Scientist: A histidine on a strand of the target, 2,4-dihydroxyhept-2-ene-1,7-dioic acid aldolase from Vibrio, lies against several aromatic rings of our nanobody. Both chains are numbered sequentially, without antibody numbering.

Target: MEKYTVIHSEHVSKYLVVLCRHFARKVEANWDDENGEVHFPMGKAYMRADGTTNTLTIRCTAEDEHKVNGVISIIDSHVNMFSRREALELSWQTT

Starting nanobody: EVQLQASGGGFVQPGGSLRLSCAASGATSGIVFPGWFRQAPGKEREFVSAISNNGGTTHYYADSVKGRFTISRDNSKNTVYLQMNSLRAEDTATYYCAWLRVRPGSPPTNYWGQGTQVTVSS

The two are predicted to dock like this:
Amino acid sequence: MEKYTVIHSEHVSKYLVVLCRHFARKVEANWDDENGEVHFPMGKAYMRADGTTNTLTIRCTAEDEHKVNGVISIIDSHVNMFSRREALELSWQTT
Amino acid sequence: EVQLQASGGGFVQPGGSLRLSCAASGATSGIVFPGWFRQAPGKEREFVSAISNNGGTTHYYADSVKGRFTISRDNSKNTVYLQMNSLRAEDTATYYCAWLRVRPGSPPTNYWGQGTQVTVSS
């Protein structure tokens, strides 16, 4: 089961790094300026920052929809780390 | 593969209006997040506007076009529109549309249309 969101910003690489560094304090995470992978107990999040389109794509994967929604909830609760400077609204869709 | 057709450019006087469209056809499964970019001669391509996610649709605008441009989408036609009002000479550029595709287990892929010229001149 996989759901995704696309965030548009000129700061997408910074957002990716900030999120992955934050999560790495508690769970396994690997990232660079363009790609990130975070391993939560119930599933995984994969991130891709593309500077040519100013997009950050976050794909959340797990065994079932309940677990995917658990990963999503974690991501949604942390988007506020940069939302005060930009109005960011996340909408998730099935891949 | 996805085919993108951008249209609606032209010559217009300052203060005038134009409506651009970008239609996606072909293998459109998984296509999301259409956007407009522009490039004037001697300058780098810059972001203009984008629209993402059905149902909770989010609209994005560069500061230079806020209040003058409106982006919209017709999902039944896989088409995105850019209504450009109160046009200024500095809006003169080639306008490009782009689409993003997201597939299970894969990084997203970008698709770019050919540009359409907008010229604002008295």

Colleague: That is the target's His8, on a site formed mostly of strands. All the structures and binding outcomes here are computed predictions, not experimental measurements.

Scientist: Round one makes F33Y and V102P. The binder's Phe33, in CDR1, rests on the target's Val6, His8 and Thr55, and its Val102, in CDR3, on Tyr4, Thr57 and Arg59. Do they improve, impair or maintain binding?

Colleague: They likely impair it greatly, and no reliable pose emerges. Proline may distort CDR3, but the edits can't be judged separately.

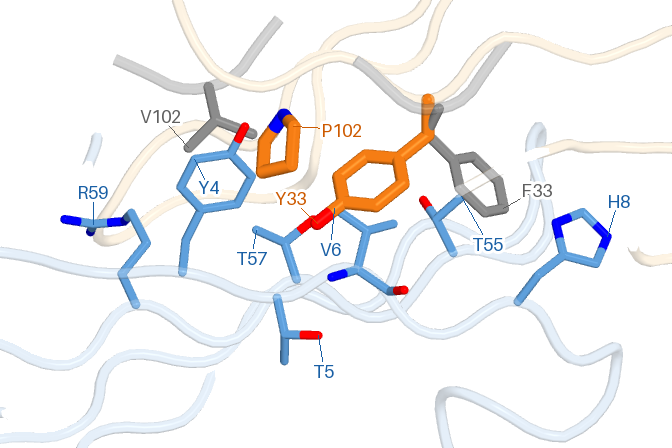
V102P and F33Y overlaid on the earlier pose near the target's Tyr4, Val6 and His8, with old side chains gray, new ones orange and target residues blue. Only one of the repeated predictions is pictured each time, with dashes for its possible hydrogen bonds; some don't hold up in repeat predictions, and the text doesn't count them.

Scientist: Next come V102A and N110W. In CDR3, Val102 lies on the target's Tyr4, while Asn110 hydrogen-bonds to its Asp50 and Thr52 and touches its Thr53. Which way do they push binding?

Colleague: Sharply downward, by prediction, leaving no trustworthy placement. Alanine may cover too little surface, or tryptophan may crowd a polar spot.

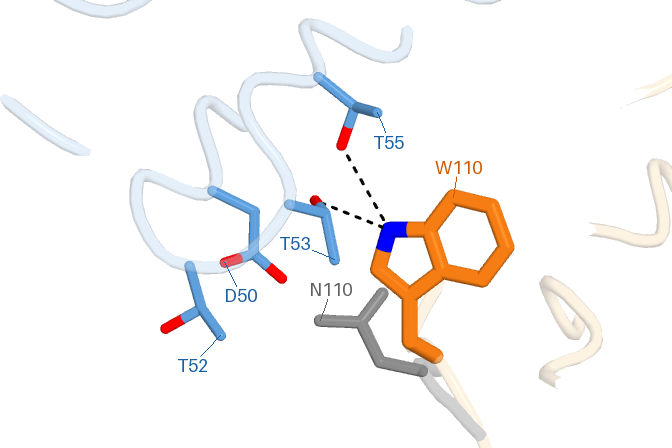
N110W beside the target's Asp50, Thr52, Thr53 and Thr55.

Scientist: Could S106R with N110S boost affinity? In CDR3, Ser106's backbone hydrogen-bonds to the target's Arg59, and Asn110 bonds to its Asp50 and Thr52.

Colleague: Yes, they likely boost it, and this becomes the template, the design further edits build on. Arg106 keeps the backbone bond, while Ser110 only grazes the target's Asp50 and Thr53. These contacts don't explain the gain, though a smaller residue at 110 may ease the fit.

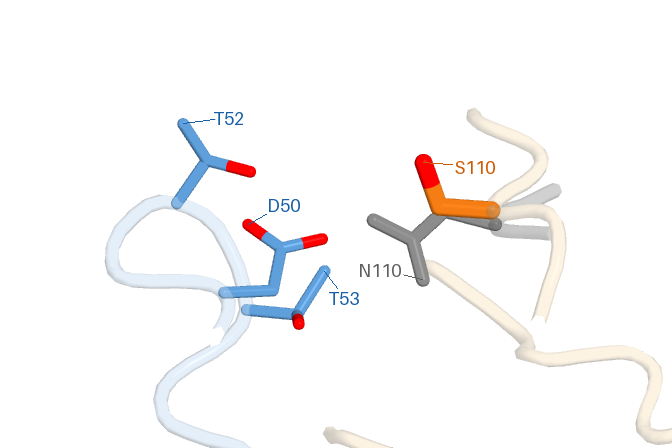
N110S near the target's Asp50, Thr52 and Thr53.

Scientist: In this template, Phe33 just brushes the target's His8, and Arg106 bonds to its Arg59 through the backbone. Hypothetically, would F33I and R106W make binding worse or better?

Colleague: Much worse, the model predicts, with no dependable pose. Branched isoleucine may reach the histidine poorly, though the bulky tryptophan could also be responsible.

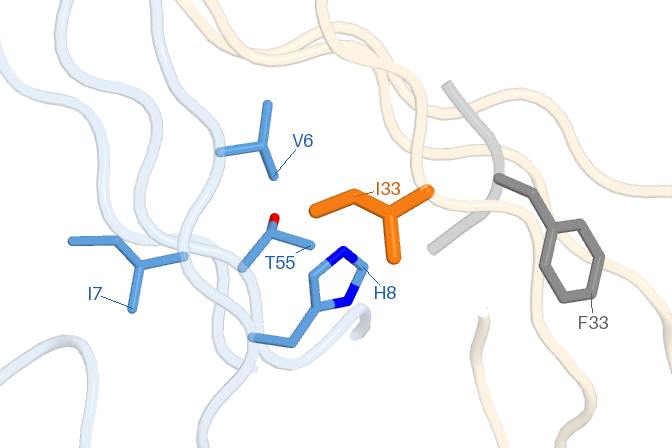
F33I overlaid on the earlier pose near the target's Val6, His8 and Thr55.

Scientist: Val32, in CDR1, sits on the target's Tyr4 and Val6, and Val102 on its Tyr4, Thr57 and Arg59. I wonder whether V32W and V102M make a weaker binder.

Colleague: Yes, a far weaker one is predicted, and the model can't place it confidently. Enlarging two side chains against the same tyrosine may overfill the space.

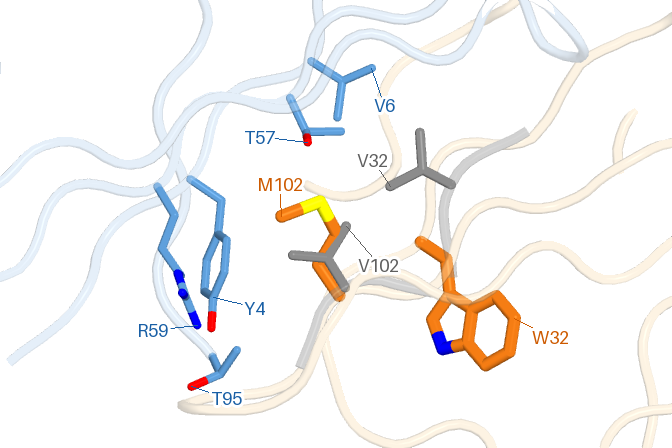
V102M and V32W near the target's Tyr4, Val6, Thr57 and Arg59.

Scientist: Should G105K with P107V count as a gain of binding? In CDR3, Gly105's backbone hydrogen-bonds to the target's Glu2, and Pro107 skims its Arg48 and Arg59.

Colleague: No, a heavy loss is predicted, without a credible pose. Lysine might seem to suit the glutamate, but glycine permits unusual backbone angles and proline restricts them, so the loop may lose its shape.

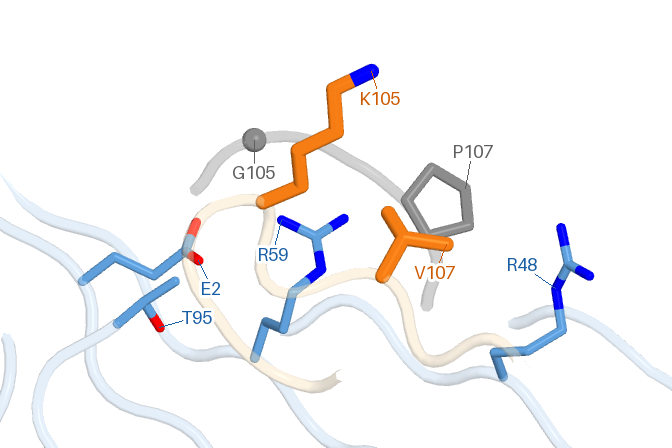
G105K and P107V overlaid on the earlier pose near the target's Glu2, Arg48 and Arg59.

Scientist: Thr58, in CDR2, hardly meets the target's Glu89, and Ser110 lightly touches its Asp50 and Thr53. What is your estimate for T58Y with S110N?

Colleague: They likely impair binding severely. Yet Tyr58 lies against Glu89 and hydrogen-bonds to it, and Asn110 bonds to Asp50. The contacts don't account for the loss, although it fits a preference for serine at 110.

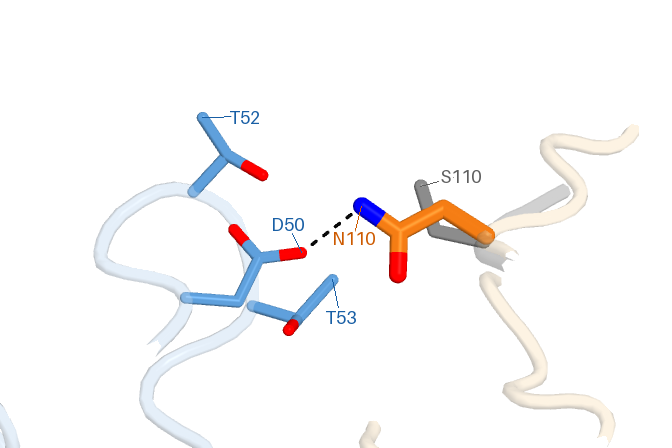
S110N beside the target's Asp50, Thr52 and Thr53.

Scientist: In which direction do F33Y and N53T move binding? Phe33 brushes the target's His8, and the binder's Asn53, in CDR2, grazes the target's Gln93.

Colleague: Upward, in the prediction, making this the new template. Tyr33 packs against the target's Val6, His8 and Thr55 and hydrogen-bonds to His8, while the binder's Thr53 still only grazes Gln93. The binder's Phe47 and Leu100 gain contact with His8 and Val6 respectively, as its Val32, Pro34 and Val102 each shed some. Tyrosine's ring and hydroxyl plausibly suit this partly polar patch, though it isn't tested alone. In hindsight, proline looks the likelier problem in round one.

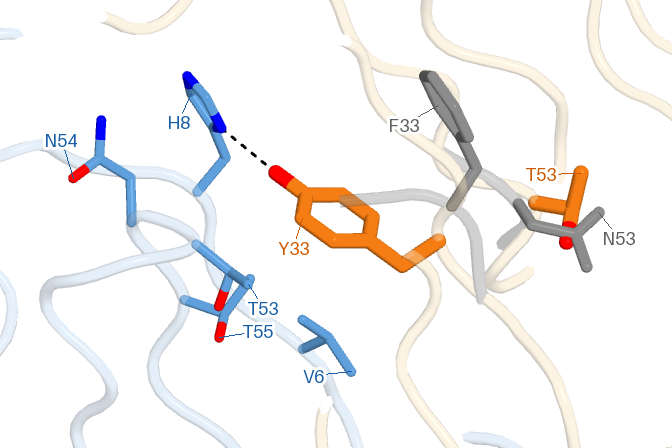
F33Y and N53T, with the target's Val6, His8 and Thr55.

Scientist: Could P108V and S110R strengthen binding? Pro108, in CDR3, rests on the target's Arg48 and Thr57, and Ser110 now hydrogen-bonds to its Asp50.

Colleague: No, they likely reduce it a great deal. Arg110 forms a salt bridge with Asp50 and presses on the target's Thr53, but Val108 retains only Thr57. The charge pair may not repay the added bulk or the lost proline.

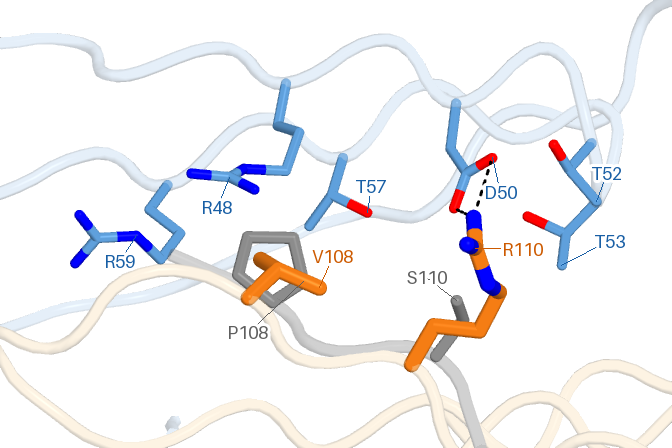
S110R and P108V near the target's Arg48, Asp50, Thr53 and Thr57.

Scientist: In CDR3, Leu100 covers the target's Val6 and Thr55, and Val102 its Tyr4. Would L100S with V102L be better or worse?

Colleague: Far worse, as modelled, with no convincing pose. Serine probably gives up hydrophobic packing, and leucine may fit poorly in the valine's place.

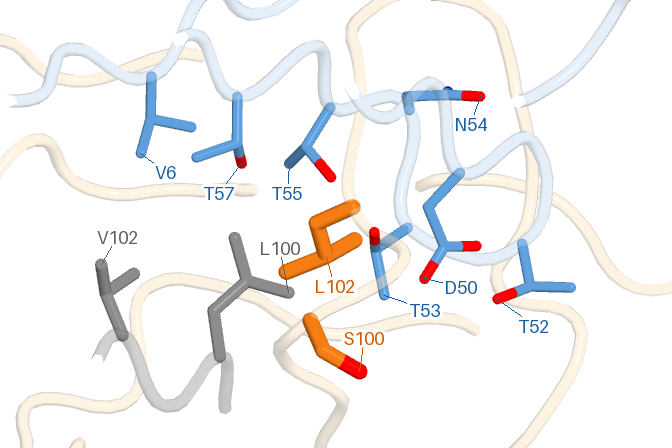
L100S and V102L overlaid on the earlier pose near the target's Val6, Thr55 and Thr57.

Scientist: Might Y33R and R106E weaken the binder? Tyr33 contacts the target's Val6, His8 and Thr55, and Arg106 has its backbone bond to Arg59.

Colleague: Not weaker, just about equivalent in the prediction, so the template stays. Arg33 keeps the His8 hydrogen bond and Thr55 contact, and bonds to the backbone of the target's Thr53 and Asn54, perhaps offsetting lost packing, including Leu100's on Thr55. Glu106 keeps the Arg59 bond despite the reversed charge, as suits a backbone interaction.

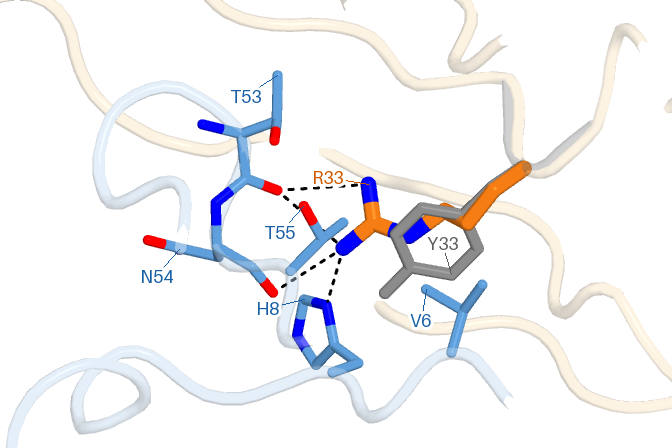
Y33R near the target's His8, Thr53, Asn54 and Thr55.

Scientist: Is R103Y with P104S a gain-of-binding variant? In CDR3, Arg103 skims the target's Glu2, Arg59 and Thr95, and Pro104 leans on Thr95.

Colleague: No, it is predicted to lose badly, and its placement is uncertain. Removing proline may loosen the loop, though tyrosine could contribute.

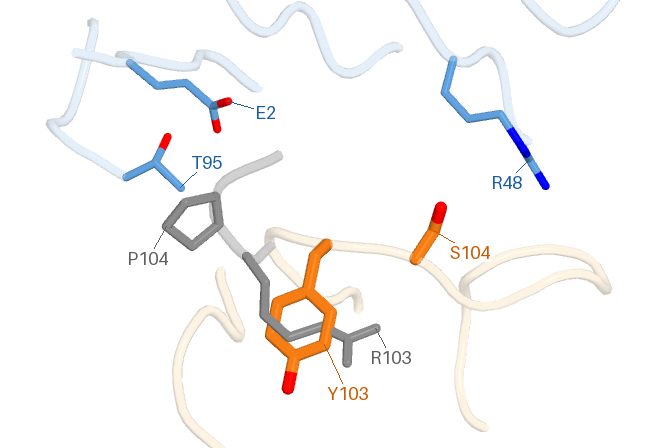
P104S and R103Y overlaid on the earlier pose near the target's Glu2, Arg48 and Thr95.

Scientist: Estimate the effect of Y33F and N54G. Tyr33 hydrogen-bonds to the target's His8. The binder's Asn54, in CDR2, touches the target's Ser91 and Gln93, with a backbone bond to Ser91.

Colleague: They likely impair binding. Phe33 and Gly54 barely reach those partners, and Phe47 leaves His8. The binder's Val32 gains contact with the target's Val6, and its Pro34 with His8 and Thr53, apparently without compensating. That supports a role for the tyrosine hydroxyl, though Asn54 may matter too.

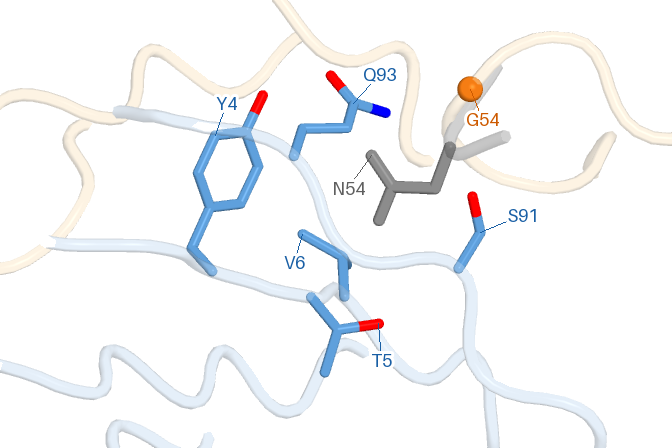
N54G near the target's Ser91 and Gln93.

Scientist: Where do T53S and S110Q push binding? The binder's Thr53 grazes the target's Gln93, and Ser110 bonds to its Asp50.

Colleague: Steeply downward, the model suggests, and the pose shifts. Ser53 brushes Ser91 and Gln93, while Gln110 trades the Asp50 bond for contact with the target's Thr53. New contacts appear elsewhere, but Tyr33 loses its His8 bond and Leu100 leaves Val6. The longer glutamine may displace the binder.

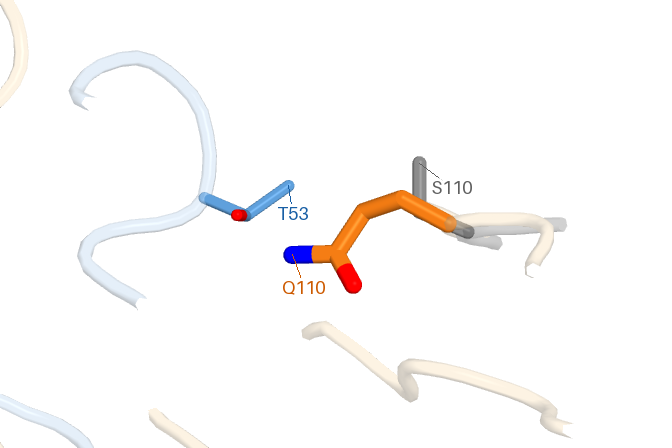
S110Q by the target's Thr53, with the old binder overlaid on the new pose.

Scientist: Could L100I and P107G raise affinity? Leu100 lies on the target's Val6 and Thr55, and Pro107 skims its Arg48 and Arg59.

Colleague: No, they likely lower it. Ile100 holds only Thr55, Gly107 just brushes Arg59, and Tyr33 loses its His8 bond, although CDR2 gains bonds to the target's Gln93 and Thr5. Leucine's shape may reach Val6 better, or glycine may slacken the loop.

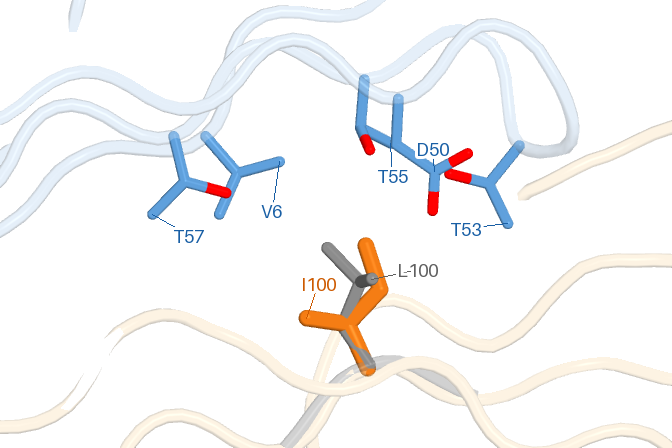
L100I near the target's Val6, Thr55 and Thr57.

Scientist: Suppose we make P107Y and S110H, where the proline skims those same arginines and the serine bonds to the target's Asp50. Better or worse?

Colleague: Much worse, by prediction. Tyr107 settles on the target's Arg48, and His110 bonds to its Asp50 and Thr53 and touches Thr55, which Leu100 loses. The rings add contact but may crowd out the existing fit.

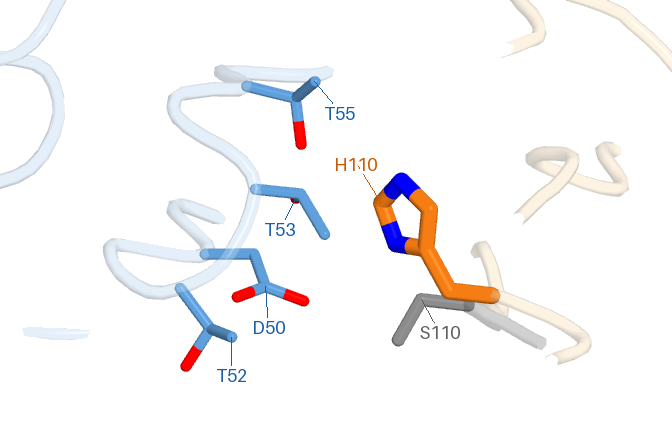
S110H among the target's Asp50, Thr52, Thr53 and Thr55.

Scientist: Would Y33T and S110K give a weaker binder? Tyr33 spans the target's Val6, His8 and Thr55, and Ser110 bonds to its Asp50.

Colleague: Yes, a far weaker one is expected. Thr33 retains only packing on His8, which Phe47 loses. Lys110 makes a salt bridge to the target's Asp50 and a hydrogen bond to Thr52. Threonine is probably too short, and lysine may be too long.

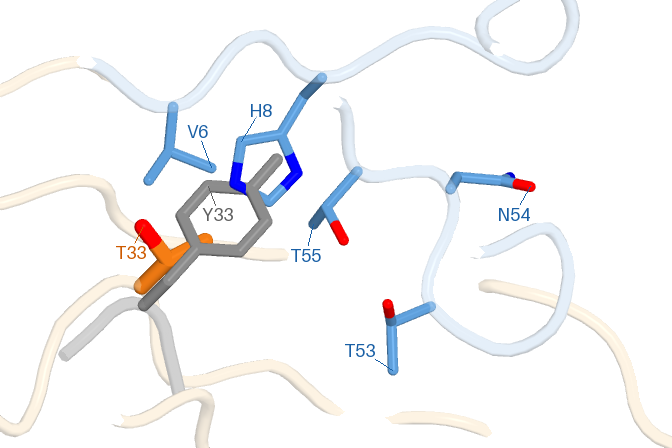
Y33T near the target's Val6, His8 and Thr55.

Scientist: Which design comes out best?

Colleague: The round-eight template, carrying F33Y, N53T, S106R and N110S. It is predicted to bind far better than the start, with moderate confidence in the interface.

Its sequence: EVQLQASGGGFVQPGGSLRLSCAASGATSGIVYPGWFRQAPGKEREFVSAISTNGGTTHYYADSVKGRFTISRDNSKNTVYLQMNSLRAEDTATYYCAWLRVRPGRPPTSYWGQGTQVTVSS

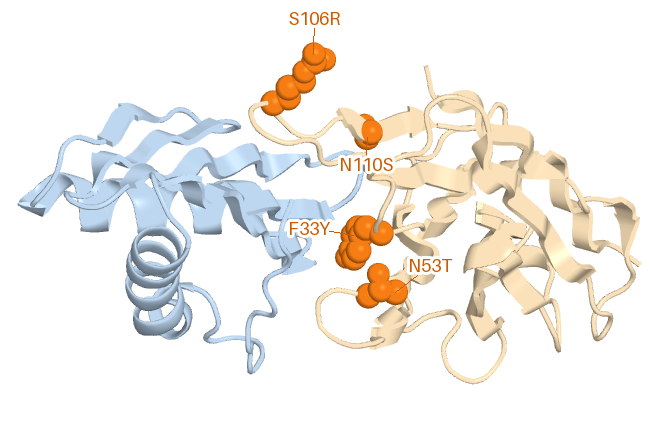
The whole final complex, with the target pale blue, the binder pale orange and side chains that differ from the start as orange spheres.

Scientist: So what does this target want from a binder?

Colleague: The predictions favor a long side chain at binder position 33 that hydrogen-bonds to the target's His8: tyrosine, or possibly arginine, with framework Phe47 and Tyr60 alongside. They favor hydrophobic Leu100 over the target's Val6 and Thr55, and compact Val102 on its Tyr4. Framework Phe37 and Trp112 cover the target's Thr53, and the binder's Asn54 meets Ser91 and Gln93.

In CDR3, they favor keeping Gly105 and the prolines at 104, 107 and 108, with backbone bonds from 105 and 106 to the target's Glu2 and Arg59. Either charge seems tolerated at 106. At 110, they favor a small, polar serine facing the target's Asp50, since every larger replacement accompanies a predicted loss, even with a salt bridge. The edits all come in pairs, so these preferences are inferences, but they argue against adding bulk at 110, shortening 33, replacing Val102 or reshaping the CDR3 backbone.